The target is mannose-1-phosphate guanylyltransferase (GDP).

Target sequence: MSPKCKNESERPWGHYEVLMQRPGYKVKILTVLPHSEISLQRHSHRSEHWHIVSGKGIVTKNESEIKVLAGDSVDFPVNEVHRVKNIDNENLVLVEIAQGNYLGEDDIVRLEDKYGRI

Starting minibinder: DDDDEDDDKEFREYIAIVRTIIKALIKLKNLSKKEKLDALMEAVEVLPKKDKEKRKRLAKIARKLFEKEWKKQ

Co-folded model of the target and the binder:
Amino acid sequence: MSPKCKNESERPWGHYEVLMQRPGYKVKILTVLPHSEISLQRHSHRSEHWHIVSGKGIVTKNESEIKVLAGDSVDFPVNEVHRVKNIDNENLVLVEIAQGNYLGEDDIVRLEDKYGRI
Amino acid sequence: DDDDEDDDKEFREYIAIVRTIIKALIKLKNLSKKEKLDALMEAVEVLPKKDKEKRKRLAKIARKLFEKEWKKQ
């Protein structure tokens, strides 16, 4: 088991790493474990841009579901509901670029959570 | 395809991450070129946790890619 980086956060679905943060801008790498998913969620103060680096999954955007592969991007305006499910046997890795006037990790409303964090 | 496949795949993933970060940084207003490059290099230091040689190689490439994108502006 590799030691944790101080900028890394563990979650039931996998982990994320904060690569950099500046006023109004935050970049994370999310690693979603096989057959795992982040919560169905929205943010009140930030938009997000997702770019799929490797793996494949199903992105929820409001009530629509979109299959995504490496190289695909999806945008989520402020307050737009989103989730990604990893449907593969390998890790799903994506870059998340968040922009907004408040980028704290507590800016989250979870609508559904496979892991009971509602 | 072969034994080199894992190394090439991992590196391509890092390059894709770097390219995505560069595009985002360049669009930021009120940051200088130096501040944007500094942010990129900080992000690169986090990425290749297990391989010091890949980190050095990625850093060189990231600087080159940043300069290319900067010149397009």

Every structure and every effect on binding described here was computed, not measured in an experiment.

## Step 1: A43L + K49D

The starting design served as the first template. Its A43, in helix 2, lay against target L19, while K49, in a loop, formed salt bridges with target E8 and E17. Mutating both gave a large predicted loss.

The variant could not be placed reliably on the target, so its contacts are unknown. Leucine may have crowded target L19, and aspartate would have faced two like charges; either could have been enough.

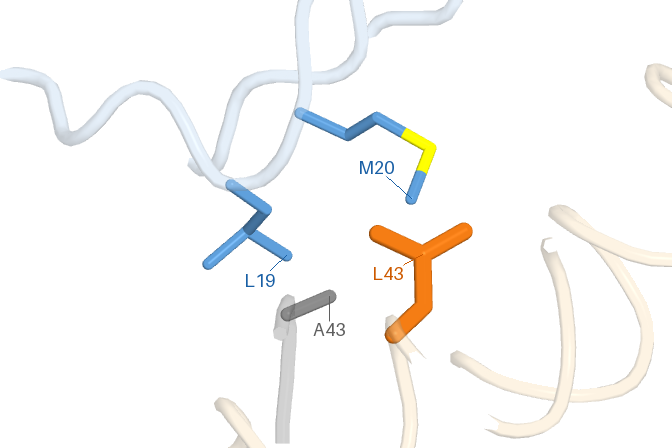
Binder A43L beside target L19 and M20, with the old side chain in gray, the new one in orange and target residues in blue. These views use one predicted model apiece and draw its polar contacts as dashes; the text goes by what most predictions agree on, which may be fewer bonds.

## Step 2: I17L + A43L

A43L was next paired with a mutation at binder I17, a helix 1 residue nestled among target I29, V53 and V95. Computed binding went down sharply.

Again no trustworthy complex emerged. Leucine is about as hydrophobic as isoleucine but branches farther from the backbone, which can spoil a close fit. Its effect could not be separated from that of A43L.

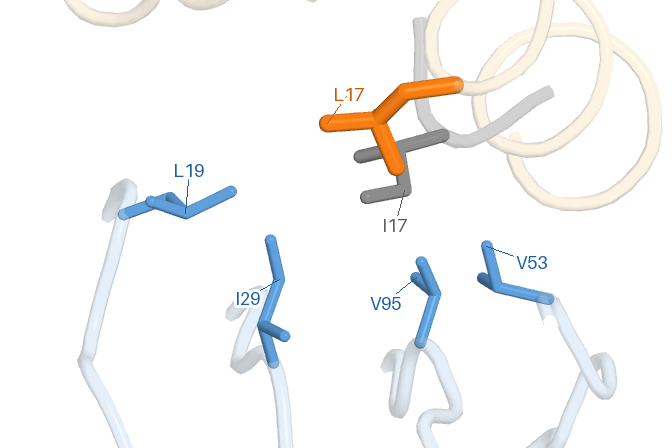
Binder I17L among target L19, I29, V53 and V95.

## Step 3: I17L + L25A

This time I17L came with a truncation of binder L25, which only grazed target M20 and Y25. The variant was predicted to bind much worse.

Its position on the target was uncertain. Two losses sharing I17L suggested that isoleucine's shape matters, though shortening L25 could also have loosened the binder's own packing.

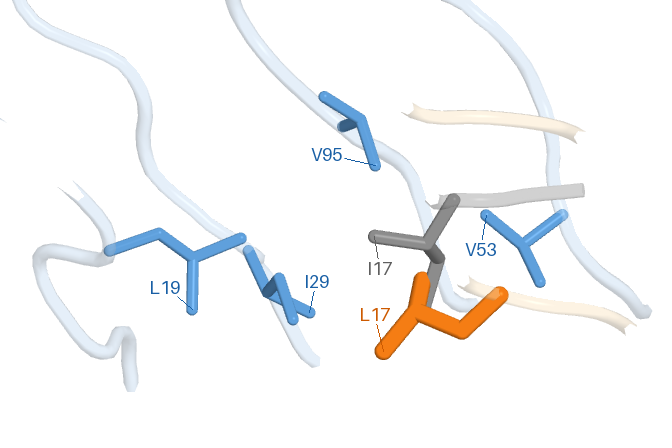
The I17L mutation in the binder, with target L19, I29, V53 and V95 around it.

## Step 4: L28V + E42L

In the template, loop residue L28 rested on target Y25, and E42 in helix 2 made a salt bridge with target R22. Replacing the two was predicted to be very damaging.

There was no dependable model to inspect. Leucine cannot form a salt bridge, and the shorter valine might not reach the tyrosine ring, so both are plausible causes.

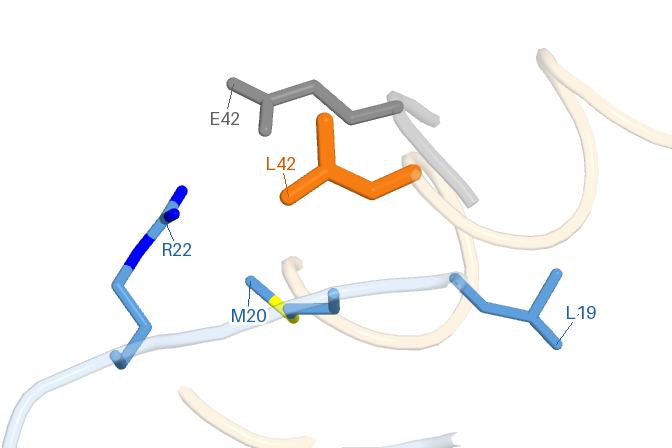
Binder E42L near target L19, M20 and R22.

## Step 5: L25Q + L28K

Both binder leucines near target Y25 became polar: L25, which brushed it and target M20, and L28, which leaned on it. The result was another large predicted loss.

No convincing binding mode was found. Removing two neighboring hydrophobic side chains may have been more than this template could absorb.

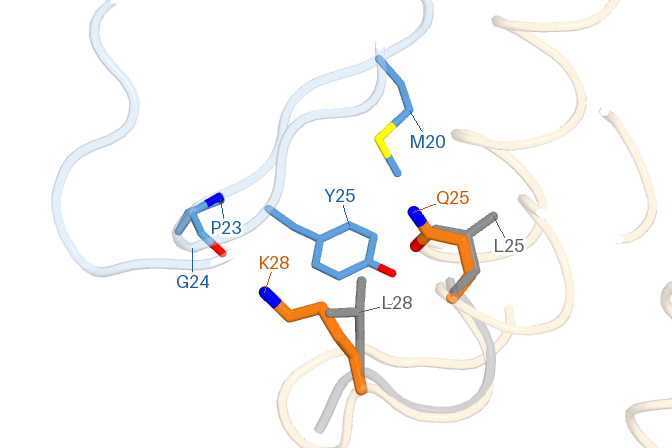
Binder L25Q + L28K, superimposed on the template's pose, with target M20, P23, G24 and Y25.

## Step 6: E13I + A39R

Binder E13, in helix 1, touched target V53 and S54 and hydrogen-bonded to the serine. Binder A39, in helix 2, sat against target M20. With both mutated, computed binding fell steeply.

The modelled complex was too uncertain to read. Isoleucine has no side-chain group for hydrogen bonding, and arginine brought bulk and charge where a methyl group had met a methionine.

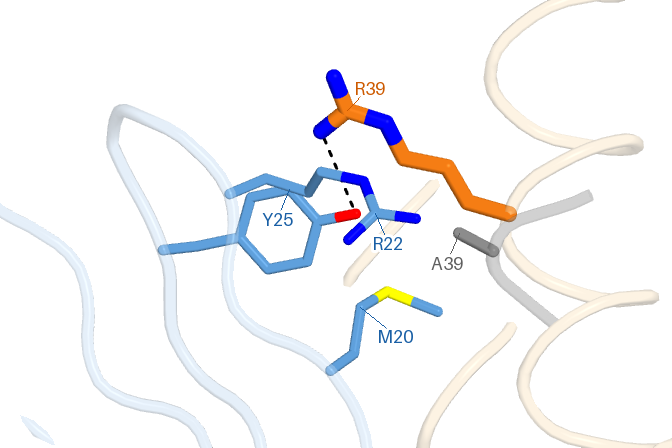
Binder A39R alongside target M20, R22 and Y25.

## Step 7: E42Q + A43Y

These mutations neutralized binder E42, the partner of target R22, and put a ring at A43, next to target L19. The pair was predicted to bind far worse, and the starting design remained the template.

Without a reliable placement, the reason can only be inferred. Glutamine gives up the charge attraction, and tyrosine needs much more room than alanine.

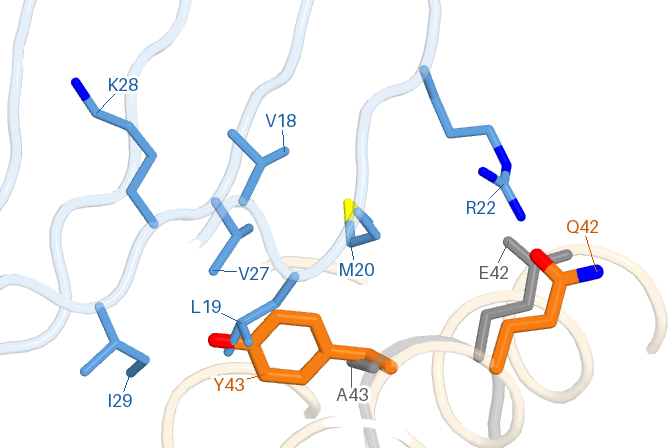
Binder E42Q + A43Y, overlaid on the template's pose, with target residues including L19, M20, R22 and V27.

## Step 8: T20V + A24F

These two sites lie one turn apart on helix 1. Binder T20 contacted target H51 and V95, and A24 contacted target I97. The mutations produced a large predicted gain, and the variant became the template.

Binder F24 kept the contact with target I97 and also reached target Y25 and Q99. V20 stayed against target H51 but no longer packed against V95. The ring probably covered strand surface that alanine had left open, while valine replaced a hydroxyl with a methyl that is easier to bury. The new contacts point toward F24, but neither mutation was tested alone.

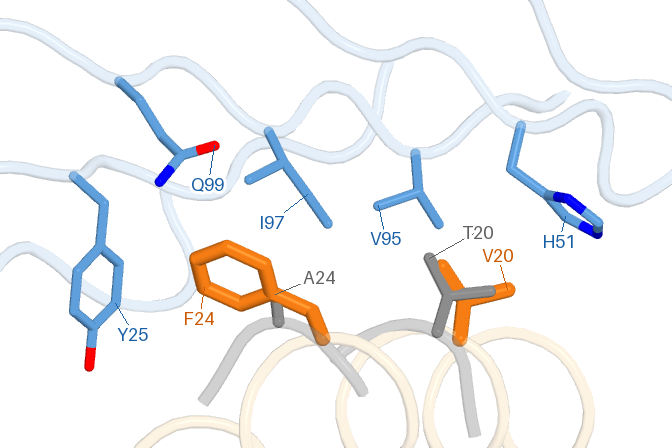
Binder T20V + A24F facing target Y25, H51, V95, I97 and Q99.

## Step 9: E13P + L28D

In the new template, E13 still met target V53 and hydrogen-bonded to target S54, and L28 still lay on target Y25. Computed binding went down when they were replaced.

P13 and D28 only skimmed target V53 and Y25, respectively. Binder L31 picked up packing with target Y25, and A39 with target M20, apparently without making up the difference. Proline can distort a helix, and a short, charged aspartate is a poor cover for an aromatic ring.

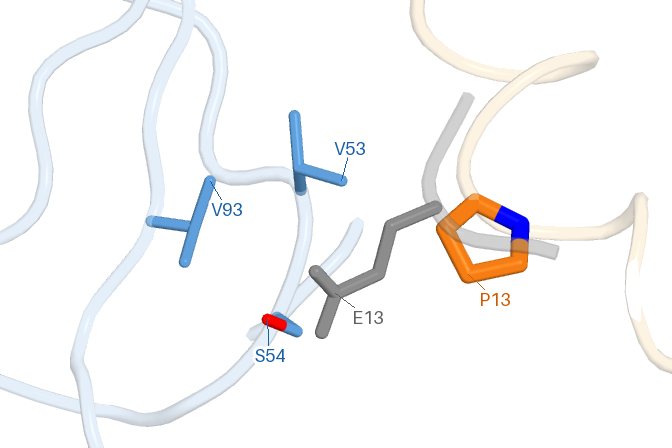
Binder E13P next to target V53, S54 and V93.

## Step 10: F24Y + A43L

A hydroxyl was added to binder F24, which spanned target Y25, I97 and Q99, and leucine again replaced A43 beside target L19. This combination was predicted to be strongly damaging.

Of its three partners, Y24 retained only target I97. L43 touched target L19 and M20, binder L25 lost its packing with that methionine, and binder I21 gained target I97. The hydroxyl may have forced the ring to shift, or the larger residue at 43 may have changed how the helices sat.

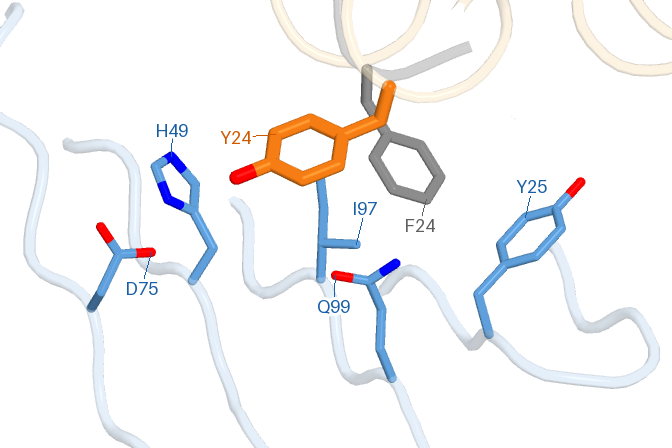
Binder F24Y with target Y25, H49, D75, I97 and Q99.

## Step 11: E13L + A39G

Leucine replaced binder E13, the hydrogen-bond partner of target S54. Glycine replaced A39, which in this template made only glancing contact with target M20, R22 and Y25. Computed binding was essentially unchanged, and the template was kept.

L13 lay against target V53 without the hydrogen bond, and G39 stayed at the fringe of target M20 and R22. The glutamate's hydrogen bond therefore looked dispensable here, perhaps offset by hydrophobic contact.

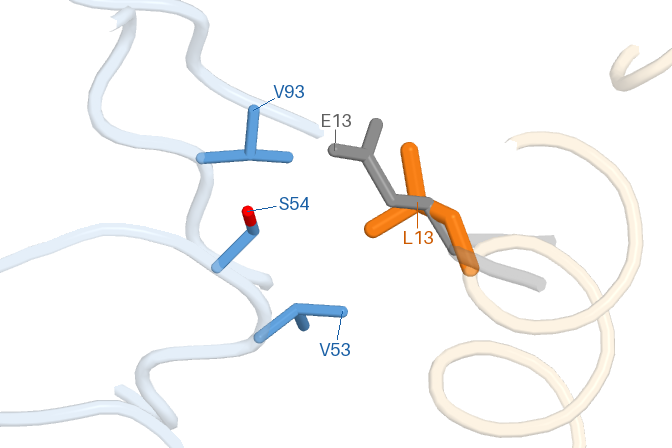
Binder E13L beside target V53, S54 and V93.

## Step 12: E42R + A43F

Binder E42, salt-bridged to target R22, had its charge reversed, and A43, on target L19, became aromatic. The variant was predicted to bind worse.

R42 touched target M20 but put a positive charge near target R22. F43 reached target L19, M20 and V27, while binder I21 lost its packing with target V27 and binder L25 with target M20. Besides the likely repulsion, the ring seems to have taken over surface that helix 1 already covered. A residue that gains contacts does not necessarily improve the interface.

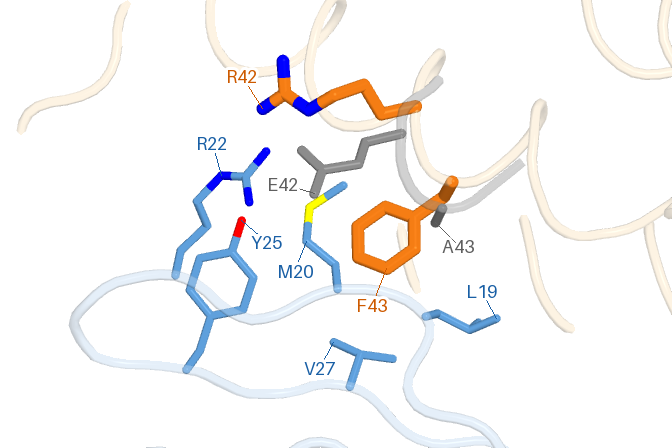
Binder E42R + A43F against target L19, M20, R22, Y25 and V27.

## Step 13: L25Q + V46F

The template's L25 was seated against target M20 and Y25, and V46, in helix 2, against target L19. These mutations were predicted to be tolerated, with no real gain, and were not carried forward.

Q25 hydrogen-bonded to target Y25, possibly compensating for lost packing. F46 merely brushed target N7 and L19, and binder I21 lost its packing with target V27. L25Q had been part of a large loss in step 5, so either its partner mutation or the template evidently mattered.

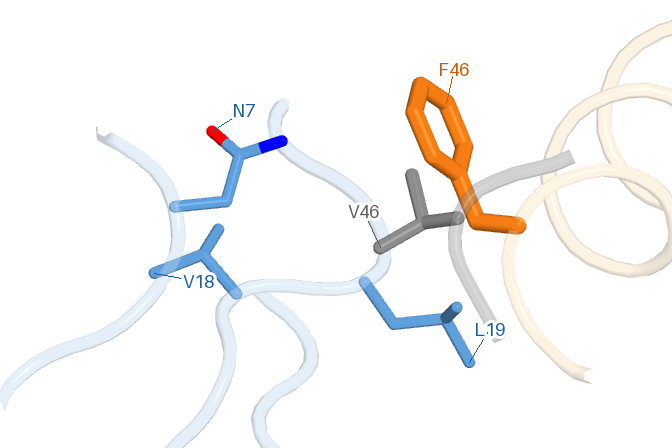
Binder V46F near target N7, V18 and L19.

## Step 14: F24R + K50V

Arginine took the place of binder F24 over target Y25, I97 and Q99, and valine replaced K50, a loop residue with no consistent target contact. A large predicted loss followed.

R24 hydrogen-bonded to target H49 and Q99, formed a salt bridge with target D75, and lay against target H49 and I97. Binder A39 gained packing with target M20, while V50 found no regular partner. The new polar bonds probably did not repay the cost of stripping water from a charge and losing the ring, although an indirect effect of K50V cannot be excluded.

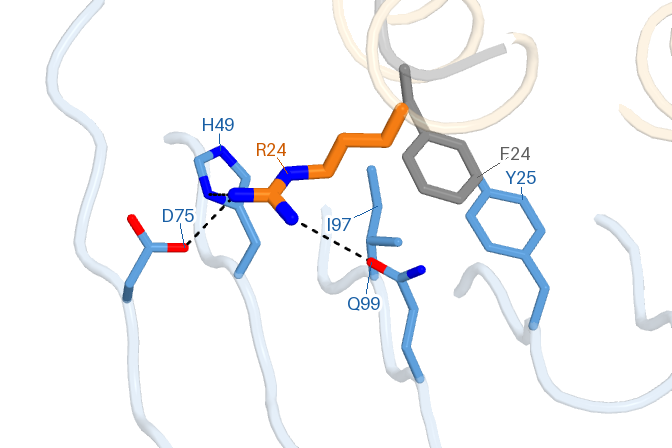
Binder F24R among target Y25, H49, D75, I97 and Q99.

## Step 15: E13D + V46N

Binder E13, on target V53 and S54, was shortened by one carbon, and V46, on target L19, became a polar amide. Computed binding went up, making this variant the template.

N46 stayed in contact with target L19 and added a hydrogen bond to its backbone. D13 kept only target V53, but binder K9 took over hydrogen bonding to target S54. Binder A39 also settled against target M20, and P48 against target E17. Asparagine suits a strand with a free backbone group, which may explain the gain, though the rearrangement around D13 could share the credit.

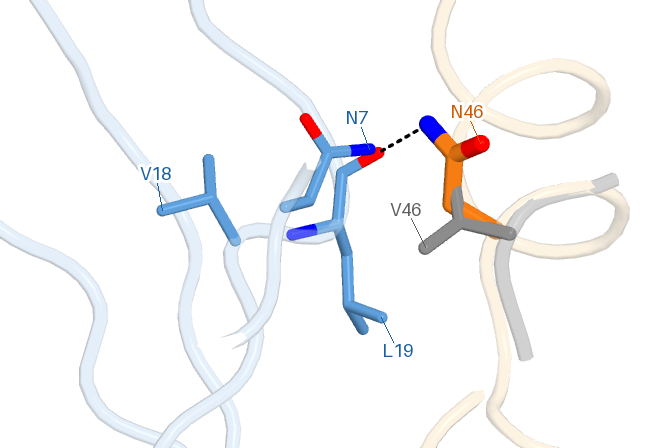
Binder V46N alongside target N7, V18 and L19.

## Step 16: E10L + L28K

Binder E10, in helix 1, had no lasting contact with the target, whereas L28 rested on target Y25. The variant was predicted to bind about as well as the template, which stayed in place.

L10 remained uninvolved, and K28 preserved the tyrosine contact. Lysine's long hydrocarbon stem can probably stand in for leucine, as the short aspartate of step 9 could not. The loss in step 5 may have reflected the weaker template or the removal of both leucines together.

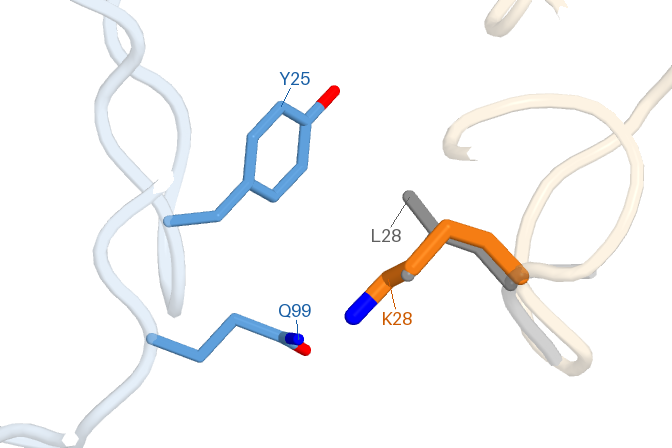
Binder L28K with target Y25 and Q99.

## Step 17: A16K + N30G

In helix 1, binder A16 just reached target V53, while loop residue N30 had no regular target partner. Mutating them left computed binding about level, and neither change was kept.

K16 made fuller contact with target V53, and G30 added none. Binder D13 and I17 already touched that valine, so further coverage may have had little to offer.

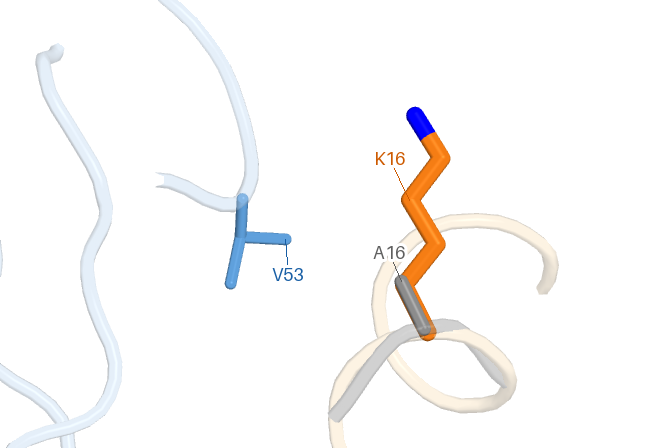
Binder A16K next to target V53.

## Step 18: A39L + A43E

Two alanines of helix 2 were enlarged: A39, against target M20, and A43, against target L19. The outcome was a predicted loss.

L39 still touched target M20, and E43 touched both target L19 and M20. Binder V20 gained target V95, but packing was lost between binder I21 and target V27, binder L25 and target Y25, and binder E42 and target M20. The extra bulk probably propped the binder away from its other contacts, and glutamate also placed a charge against hydrophobic side chains.

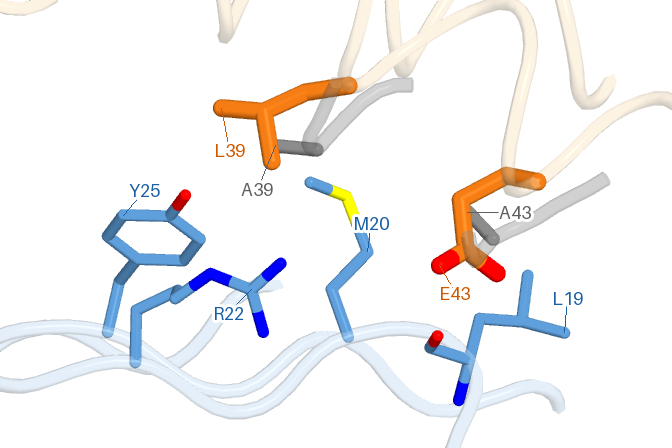
Binder A39L + A43E facing target L19, M20, R22 and Y25.

## The final design and what the predictions favor

The best design came from step 15 and carried E13D + T20V + A24F + V46N. It was predicted to bind far better than the start, with a confidently modelled interface.

Final sequence: DDDDEDDDKEFRDYIAIVRVIIKFLIKLKNLSKKEKLDALMEAVENLPKKDKEKRKRLAKIARKLFEKEWKKQ

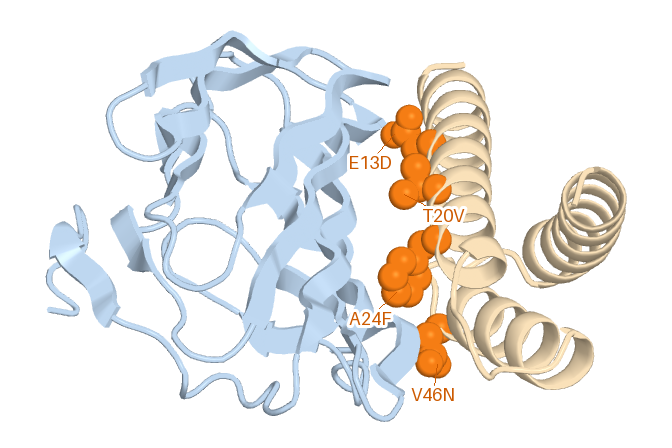
The whole final complex, with the target in pale blue, the binder in pale orange and side chains that differ from the start as orange spheres.

The predictions favor a hydrophobic face on helix 1, laid across the target's strands. Binder I17 covered target I29, V53 and V95, V20 met target H51, I21 met target V27, and F24 spanned target Y25, I97 and Q99. Phenylalanine appeared best at 24, since variants with tyrosine or arginine there lost heavily, as did both variants carrying I17L.

On helix 2, the models favor small residues at 39 and 43, facing target M20 and L19, and glutamate at 42 to pair with target R22. Asparagine at 46 offered a hydrogen bond to the backbone of target L19. Every variant that enlarged A39 or A43, or replaced E42, was predicted to bind worse.

The edges were more forgiving once V20 and F24 were present. Binder position 13 accepted aspartate or leucine, 25 accepted glutamine, and 28 accepted a long side chain, leucine or lysine, against target Y25. The predictions argue against proline at 13, short side chains at 28, and charge or bulk that displaces existing hydrophobic packing. Because all mutations came in pairs, these preferences for single positions remain inferences.